Side-chain substitutions in a nanobody against the PUA domain of tRNA pseudouridine synthase B

The target is the PUA domain of Thermotoga maritima tRNA pseudouridine synthase B: LPRVVVHQESTKMILNGSQIHLEMLKEWDGFKKGEVVRVFNEEGRLLALAEAERNSSFLETLRKHERNERVLTLRKVF

The starting nanobody, numbered sequentially along its chain, is: EVQLVESGGGLVQPGRSLTLSCAASGFAISRYEVGWYRQAPGKQRELVAAIRGDDTLYADSVKGRFTISRDNAKNSIYLQMNSLRPEDTALYYCAAWDRETGEEYWGQGTQVTVSS

The predicted pose of the binder on its target:
Amino acid sequence: LPRVVVHQESTKMILNGSQIHLEMLKEWDGFKKGEVVRVFNEEGRLLALAEAERNSSFLETLRKHERNERVLTLRKVF
Amino acid sequence: EVQLVESGGGLVQPGRSLTLSCAASGFAISRYEVGWYRQAPGKQRELVAAIRGDDTLYADSVKGRFTISRDNAKNSIYLQMNSLRPEDTALYYCAAWDRETGEEYWGQGTQVTVSS
């Protein structure tokens, strides 16, 4: 499964079930819309499995246009 | 030489439709983010719609009324504009963006005027 890293300060929000918006992402492997990804914080803790709402190749376009969309939908929180 | 040429603008009544076309030459649109922007007099240029691969993005003001599409074989991008409003009046630009280099290419624009 592709790996996604979120900013450390997003840890509590994700563990409490908050959906993952673009501004929470720090870095990511390549993924396609509909794929399940592994969500880690900067300390390497696995926080969740989430389903991608966008192809990873489009995330920079969303940032260019300041669109802070929900880009990952939680499927399982650990 | 990279070139983007818009066409299809005109004067239309509110509630009507227009289709804008943008013909690209000098590069393959399939490799780029491409889109439509507009600028009304006295306002900043704003994104209308963008497309890359299967992904699309629309300005909130046009969602449900406008549809961006592309035809890679014709190297062309389209904007279907339905339910036009006076607020849609603007100069519409086609643009392409190379995300790796940051280079932007712009057309000269086609005027859309929505008025009774």

All structures and binding effects described here are computed and would need to be confirmed by experiment.

The first candidate makes four substitutions in the binder's CDR2 loop: Asp55His, Thr56Leu, Leu57Phe and Ala59Asp. Asp55 forms a salt bridge with target Arg54 and touches target Asn55 and Phe58, while the Thr56 backbone hydrogen-bonds to the same arginine. Leu57 lies against target Phe58, Leu62, His65 and Arg67, the last of which Ala59 grazes. The result is a large predicted loss. No reliable pose emerges, perhaps because the salt bridge and the leucine's packing are disturbed together.

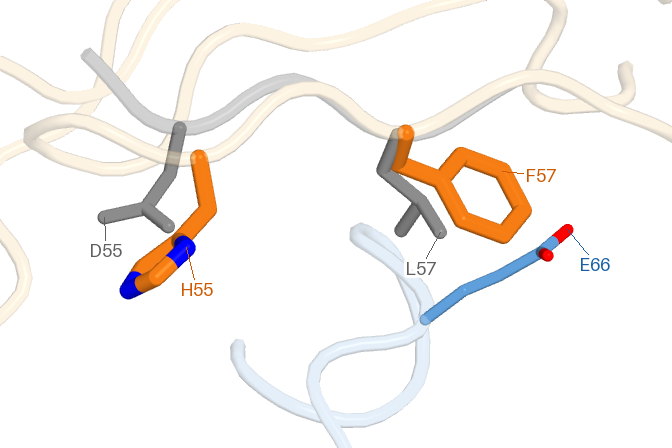
Leu57Phe and Asp55His near target Glu66, with the old binder overlaid on the new pose; old side chains are gray, new ones orange and target residues blue. Dashes in these pictures mark polar contacts in a single prediction; the text goes by what most predictions agree on, which may be fewer bonds.

The next candidate combines Arg52Ser, Asp55Met, Thr56Asp and Tyr58Trp, all in CDR2. Arg52 rests on target Phe58, Asp55 and Thr56 hold target Arg54, and the Tyr58 backbone bonds to target Arg67. It comes out far behind in the prediction. Its placement is uncertain, and no single substitution can be blamed.

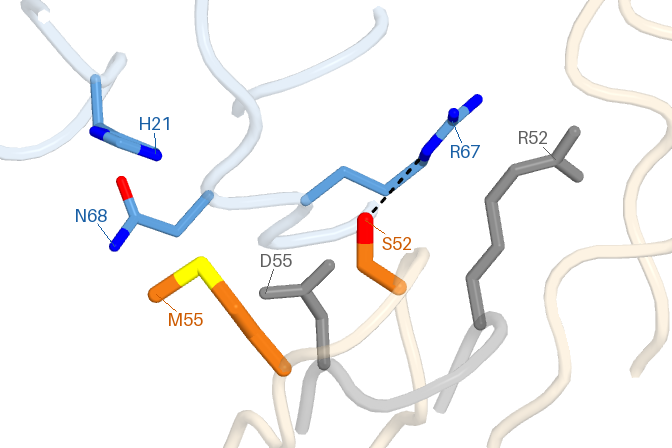
Asp55Met and Arg52Ser with target His21, Arg67 and Asn68, the old binder overlaid on the new pose.

Tyr58Met alone changes a residue that meets target Arg67 through its backbone. By the score, it is level with the incumbent, still the starting design. Methionine keeps the hydrogen bond, suggesting that the aromatic ring is dispensable. A like-charge approach between binder framework Lys63 and target Arg67 disappears without evident benefit.

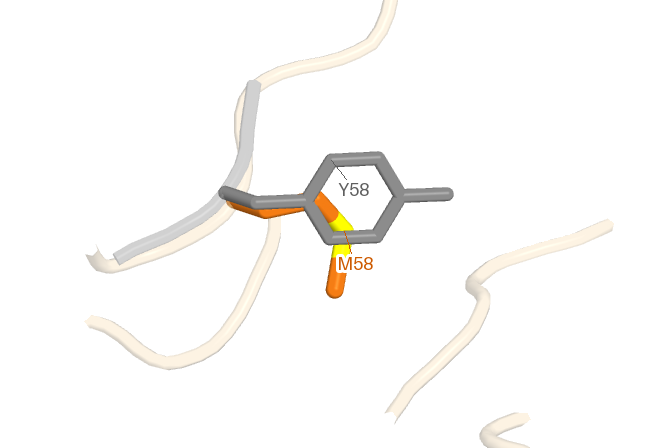
Tyr58Met, with no target residue close enough to draw.

Thr56Tyr enlarges a residue whose backbone bonds to target Arg54. Predicted binding is about the same. The bond survives, as might be expected of a main-chain contact, although binder Glu33 loses its hydrogen bond to target His65 and binder Trp97 leaves target Lys64.

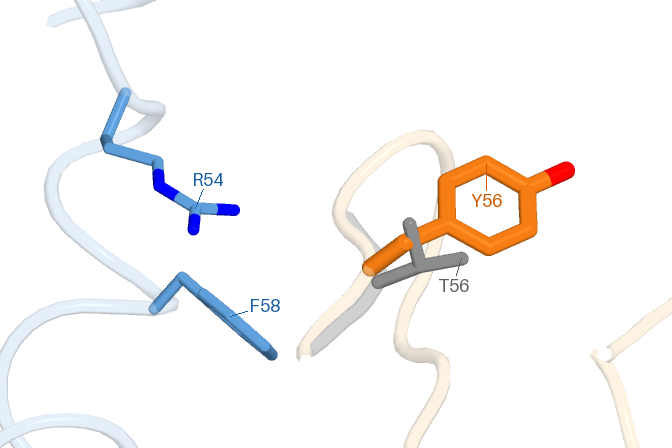
Thr56Tyr beside target Arg54 and Phe58.

Glu33Arg, Asp55Asn, Leu57Asn and Trp97Gln span all three binding loops. Glu33 in CDR1 hydrogen-bonds to target Thr61 and His65, Asp55 and Leu57 both touch target Phe58, and Trp97 in CDR3 leans on target Lys64. The set is predicted to impair binding severely. The model finds no dependable pose, plausibly because two acidic groups and two hydrophobic side chains go at once.

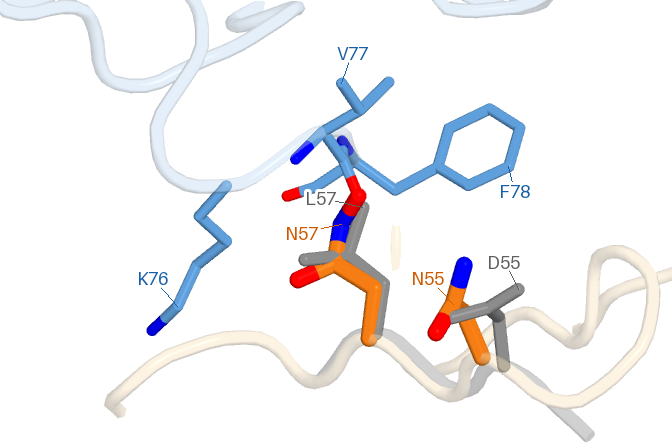
Leu57Asn and Asp55Asn with target Lys76, Val77 and Phe78, the old binder overlaid on the new pose.

Another candidate carries Ala28Thr, Arg52Leu, Asp55Glu and Trp97Glu. Ala28 in CDR1 has no lasting contact, while the others touch target Phe58, Arg54 and Lys64, respectively. It is inferior by the score. The binder docks differently: its Leu52 meets target Thr61 and His65, its Glu55 bonds to that histidine, and its Glu97 takes over target Arg54, Asn55 and Phe58. The new acid at 97 may compete for the site that position 55 held.

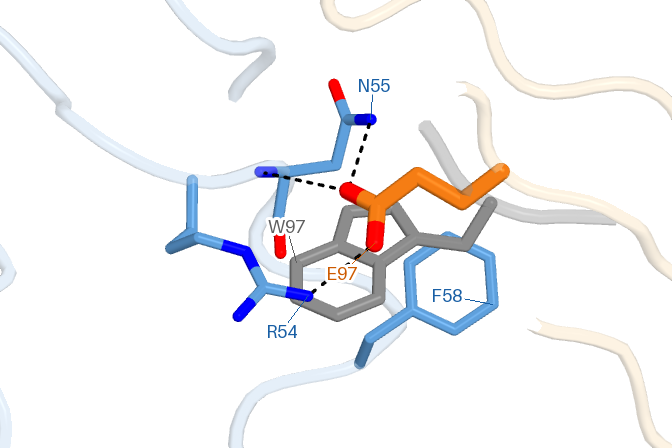
Trp97Glu with target Arg54, Asn55 and Phe58, the old binder overlaid on the new pose.

Asp55Asn and Leu57Arg alter the partner of target Arg54 and the leucine lying along the target helix. By the model, this candidate is less likely to bind. Its pose is unresolved, but an amide cannot form the salt bridge, and an arginine may be repelled by target Arg67.

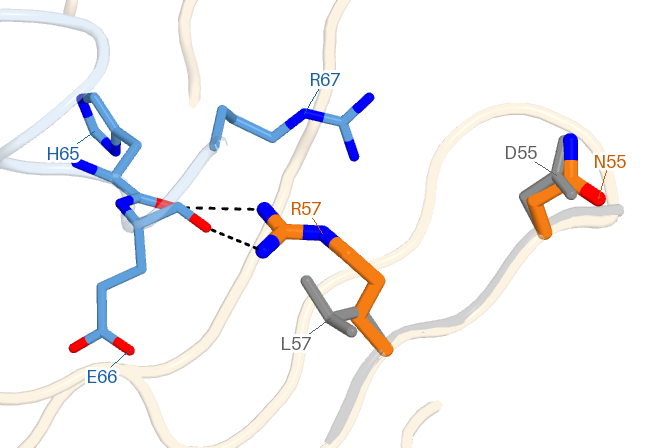
Leu57Arg and Asp55Asn with target His65, Glu66 and Arg67, the old binder overlaid on the new pose.

Glu33Ser, Thr56Asp, Leu57Tyr and Trp97Leu come next. Thr56 bonds to target Arg54, and the other three meet the target helix, at residues including Thr61, Lys64 and His65. The predicted loss is large. No pose is trustworthy, so disruption of the helix contacts is only a possible explanation.

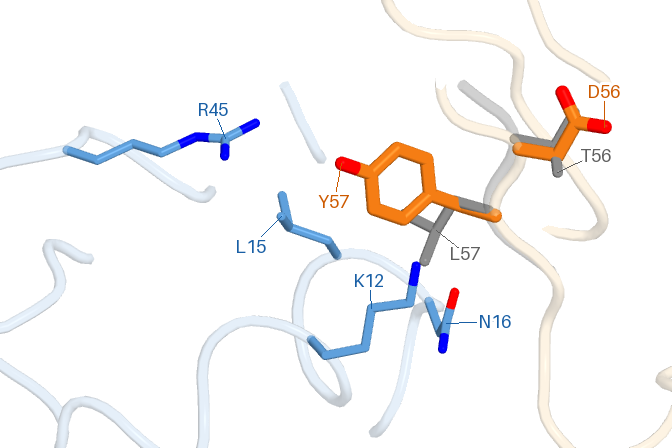
Leu57Tyr and Thr56Asp with target Lys12, Leu15, Asn16 and Arg45, the old binder overlaid on the new pose.

Asp55Glu, now alone, adds a methylene group to the acid that engages target Arg54, Asn55 and Phe58. It comes out slightly ahead in the prediction and becomes the incumbent. Glutamate keeps the earlier interactions, adding packing against target Arg54 and a hydrogen bond to the backbone of target Asn55. Its longer reach probably fits this target loop a little better.

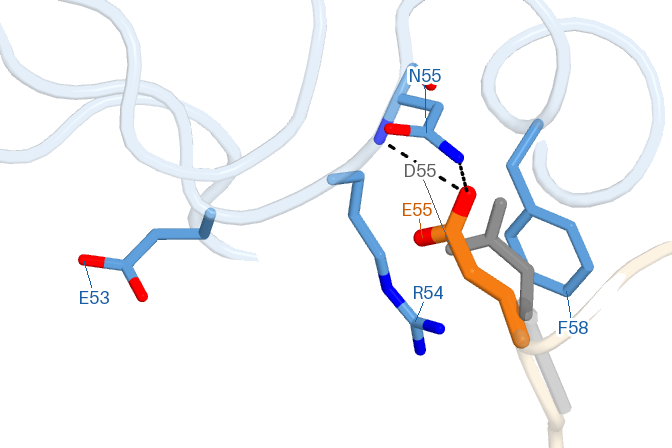
Asp55Glu among target Glu53, Arg54, Asn55 and Phe58.

Ile29Val in CDR1 and Glu103Gln in CDR3 change residues with no persistent target contact. The prediction is essentially unchanged, and neither is kept. Both new residues also stay out of contact, and a new salt bridge between binder Arg99 and target Glu60 brings no apparent advantage.

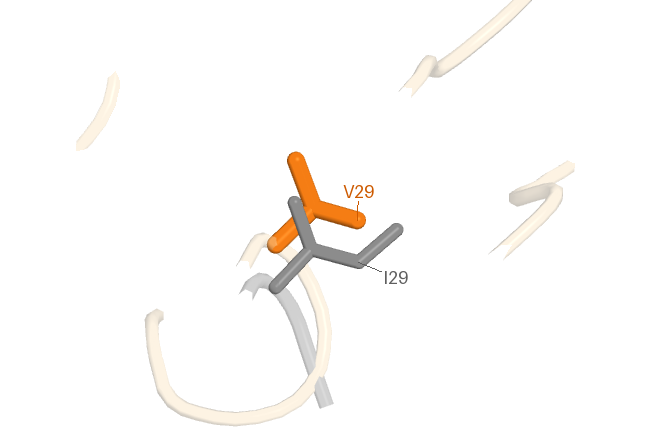
Ile29Val, with no target residue near enough to show.

Trp97Glu alone puts an acid in place of the ring that lay against target Lys64 in the starting complex. The candidate is far inferior by the score. It has no reliable pose, even though glutamate could in principle pair with lysine. The site seems to depend more on a broad packing surface than on an opposite charge.

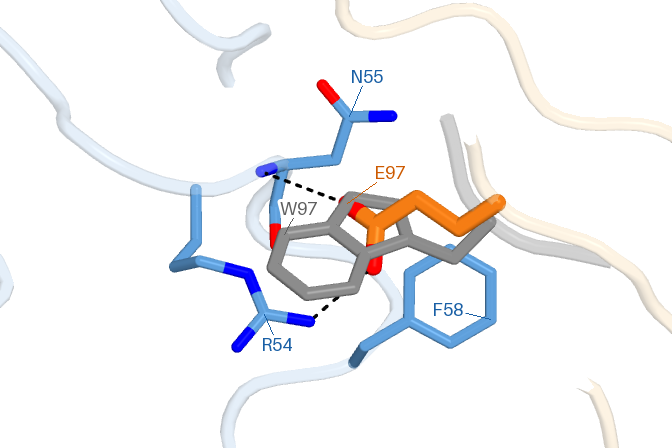
Trp97Glu with target Arg54, Asn55 and Phe58, the old binder overlaid on the new pose.

Ala28Pro and Arg52Leu change one residue outside the interface and one resting on target Phe58. The model finds this candidate much less likely to bind. It cannot be placed with confidence; proline may distort CDR1, but the pair does not separate the two effects.

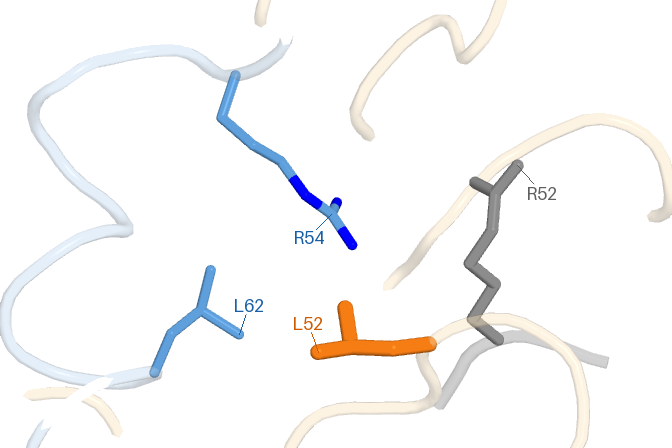
Arg52Leu with target Arg54 and Leu62, the old binder overlaid on the new pose.

Arg52Tyr, Glu55Ile, Ala59Trp and Trp97Glu alter positions facing target Phe58, Arg54, Arg67 and Lys64, respectively. A large predicted loss follows, with no settled pose. Trp97Glu was damaging alone and may suffice to explain it, although removing the acid at 55 could contribute.

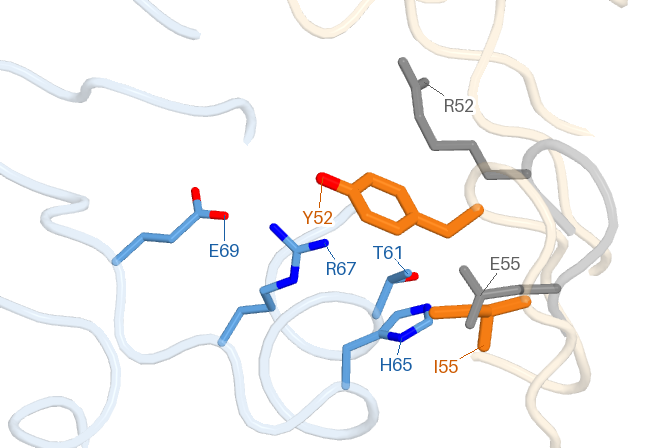
Glu55Ile and Arg52Tyr with target Thr61, His65, Arg67 and Glu69, the old binder overlaid on the new pose.

The next candidate joins Val34Met in CDR1 and Arg52Leu with Arg99Pro and Gly102Lys in CDR3. Arg52 touches target Phe58, Arg99 meets target Glu60 and bonds to the backbone of target Ser57, and the other two lack stable contacts. The set is predicted to improve binding, and all four enter the incumbent. Leu52 lies against target Phe58 and Lys102 brushes target Glu60, while Met34 and Pro99 make no lasting contact. Leucine suits an aromatic neighbor and lysine an acidic one, but the credit cannot be divided. Leucine at 52 now looks unlikely to explain the earlier losses by itself.

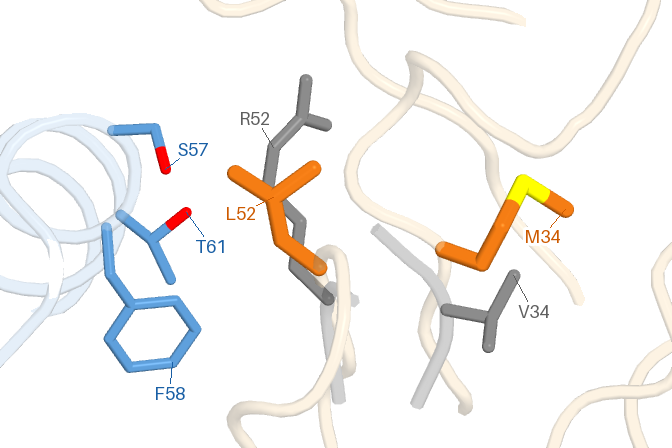
Arg52Leu and Val34Met with target Ser57, Phe58 and Thr61.

Ile29Val, Trp97Met, Glu100Lys and Glu104Met follow. Of these residues, only Trp97 steadily touches the target in the incumbent, at Glu60 and Lys64. The candidate ties in the prediction and is set aside. Met97 retains only target Lys64, which Met104 grazes, and binder Glu33 loses its bond to target His65. Gains and losses may be cancelling.

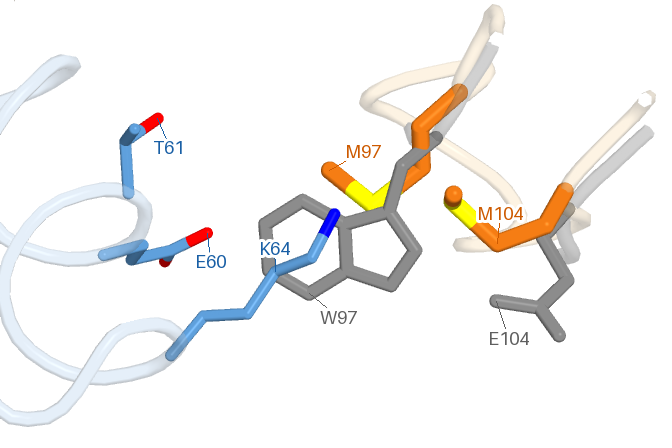
Trp97Met and Glu104Met with target Glu60, Thr61 and Lys64.

Thr56Ala and Lys102Thr change the backbone partner of target Arg54 and the lysine that skims target Glu60. Predicted binding hardly moves, so the incumbent stays. Ala56 preserves the backbone bond, again suggesting a tolerant position. Thr102 has no regular contact, binder Leu57 leaves target His65, and binder Lys63 is no longer close to target Arg67.

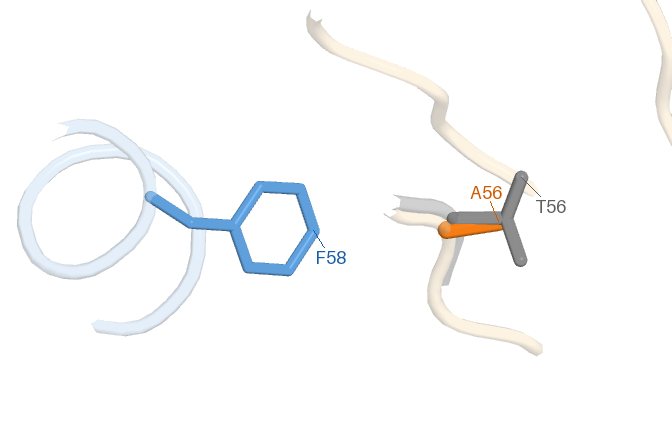
Thr56Ala beside target Phe58.

Glu100Lys and Glu103Gln replace two CDR3 acids, neither in steady contact with the target. The pair yields a predicted gain and is carried forward. The new residues do not touch steadily either, so their contacts cannot explain it. Binder Lys63 parts from target Arg67, but that has happened before without benefit. A less negative loop may sit more easily near target Glu60, which forms a salt bridge with binder Lys102 in this design. Each substitution appeared earlier in a neutral combination, so any such effect may need both or depend on context.

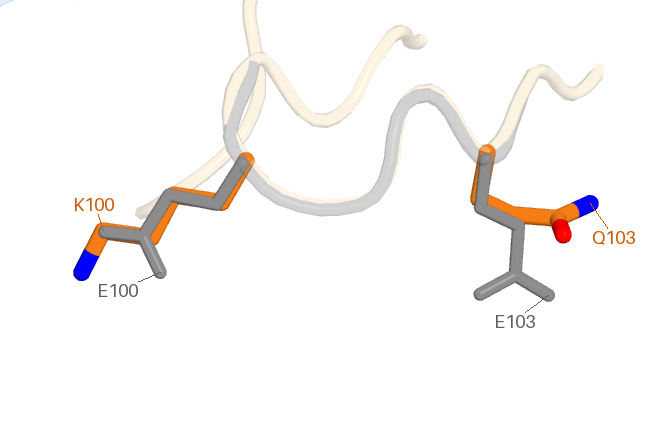
Glu100Lys and Glu103Gln, with no target residue within drawing range.

Trp97Met alone replaces the ring spanning target Glu60 and Lys64 with a slimmer, flexible side chain. It comes out behind in the prediction and is not kept. Met97 touches only target Lys64, binder Lys102 loses its salt bridge, and binder Lys63 again approaches target Arg67. Tryptophan probably helps seat CDR3 against the helix, and accompanying substitutions may have offset its removal in the earlier tie.

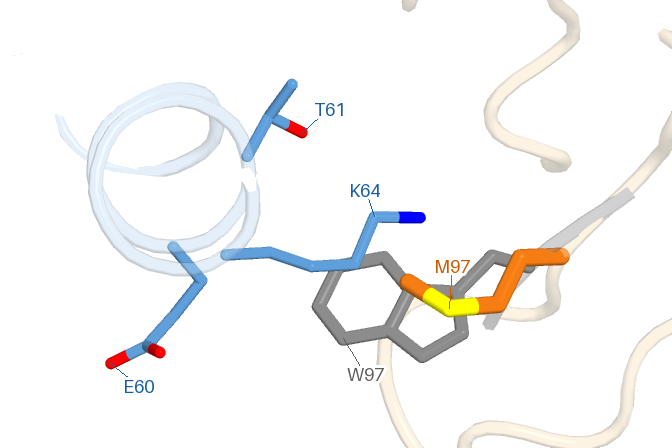
Trp97Met with target Glu60, Thr61 and Lys64.

The best design overall carries Val34Met, Arg52Leu, Asp55Glu, Arg99Pro, Glu100Lys, Gly102Lys and Glu103Gln. It is far superior to the start by the score, and its interface is modelled with moderate confidence. Its sequence is: EVQLVESGGGLVQPGRSLTLSCAASGFAISRYEMGWYRQAPGKQRELVAAILGDETLYADSVKGRFTISRDNAKNSIYLQMNSLRPEDTALYYCAAWDPKTKQEYWGQGTQVTVSS

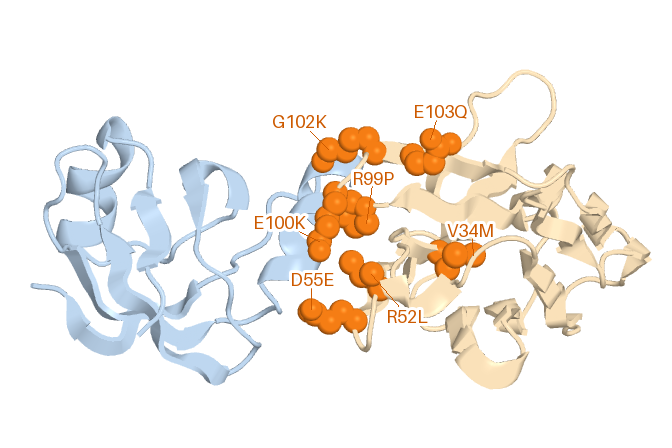
The whole final complex, with the target pale blue, the binder pale orange and side chains that differ from the start as orange spheres.

The predictions favor a binder that lays hydrophobic side chains along the target helix and pairs with the charges around it. Binder position 55 calls for an acid facing target Arg54 and Asn55, with glutamate slightly preferred, and binder Asp54 also bonds to that asparagine. Leucines at 52 and 57 cover target Phe58, and tryptophan at 97 spans target Glu60 and Lys64. Binder Glu33 engages target Thr61, Lys64 and His65, with framework Tyr37 and Leu47 also against the histidine. The case for Glu33 and Leu57 rests on their contacts and on combined substitutions, since neither was changed alone.

The predictions also favor a less acidic CDR3, whose Lys102 can pair with target Glu60, although threonine was tolerated there in an earlier background. Binder positions 56 and 58 act through the backbone and accept some variety. The changes to avoid are glutamate or, less severely, methionine at 97, and combinations that remove the acid at 55 or replace the leucine at 57.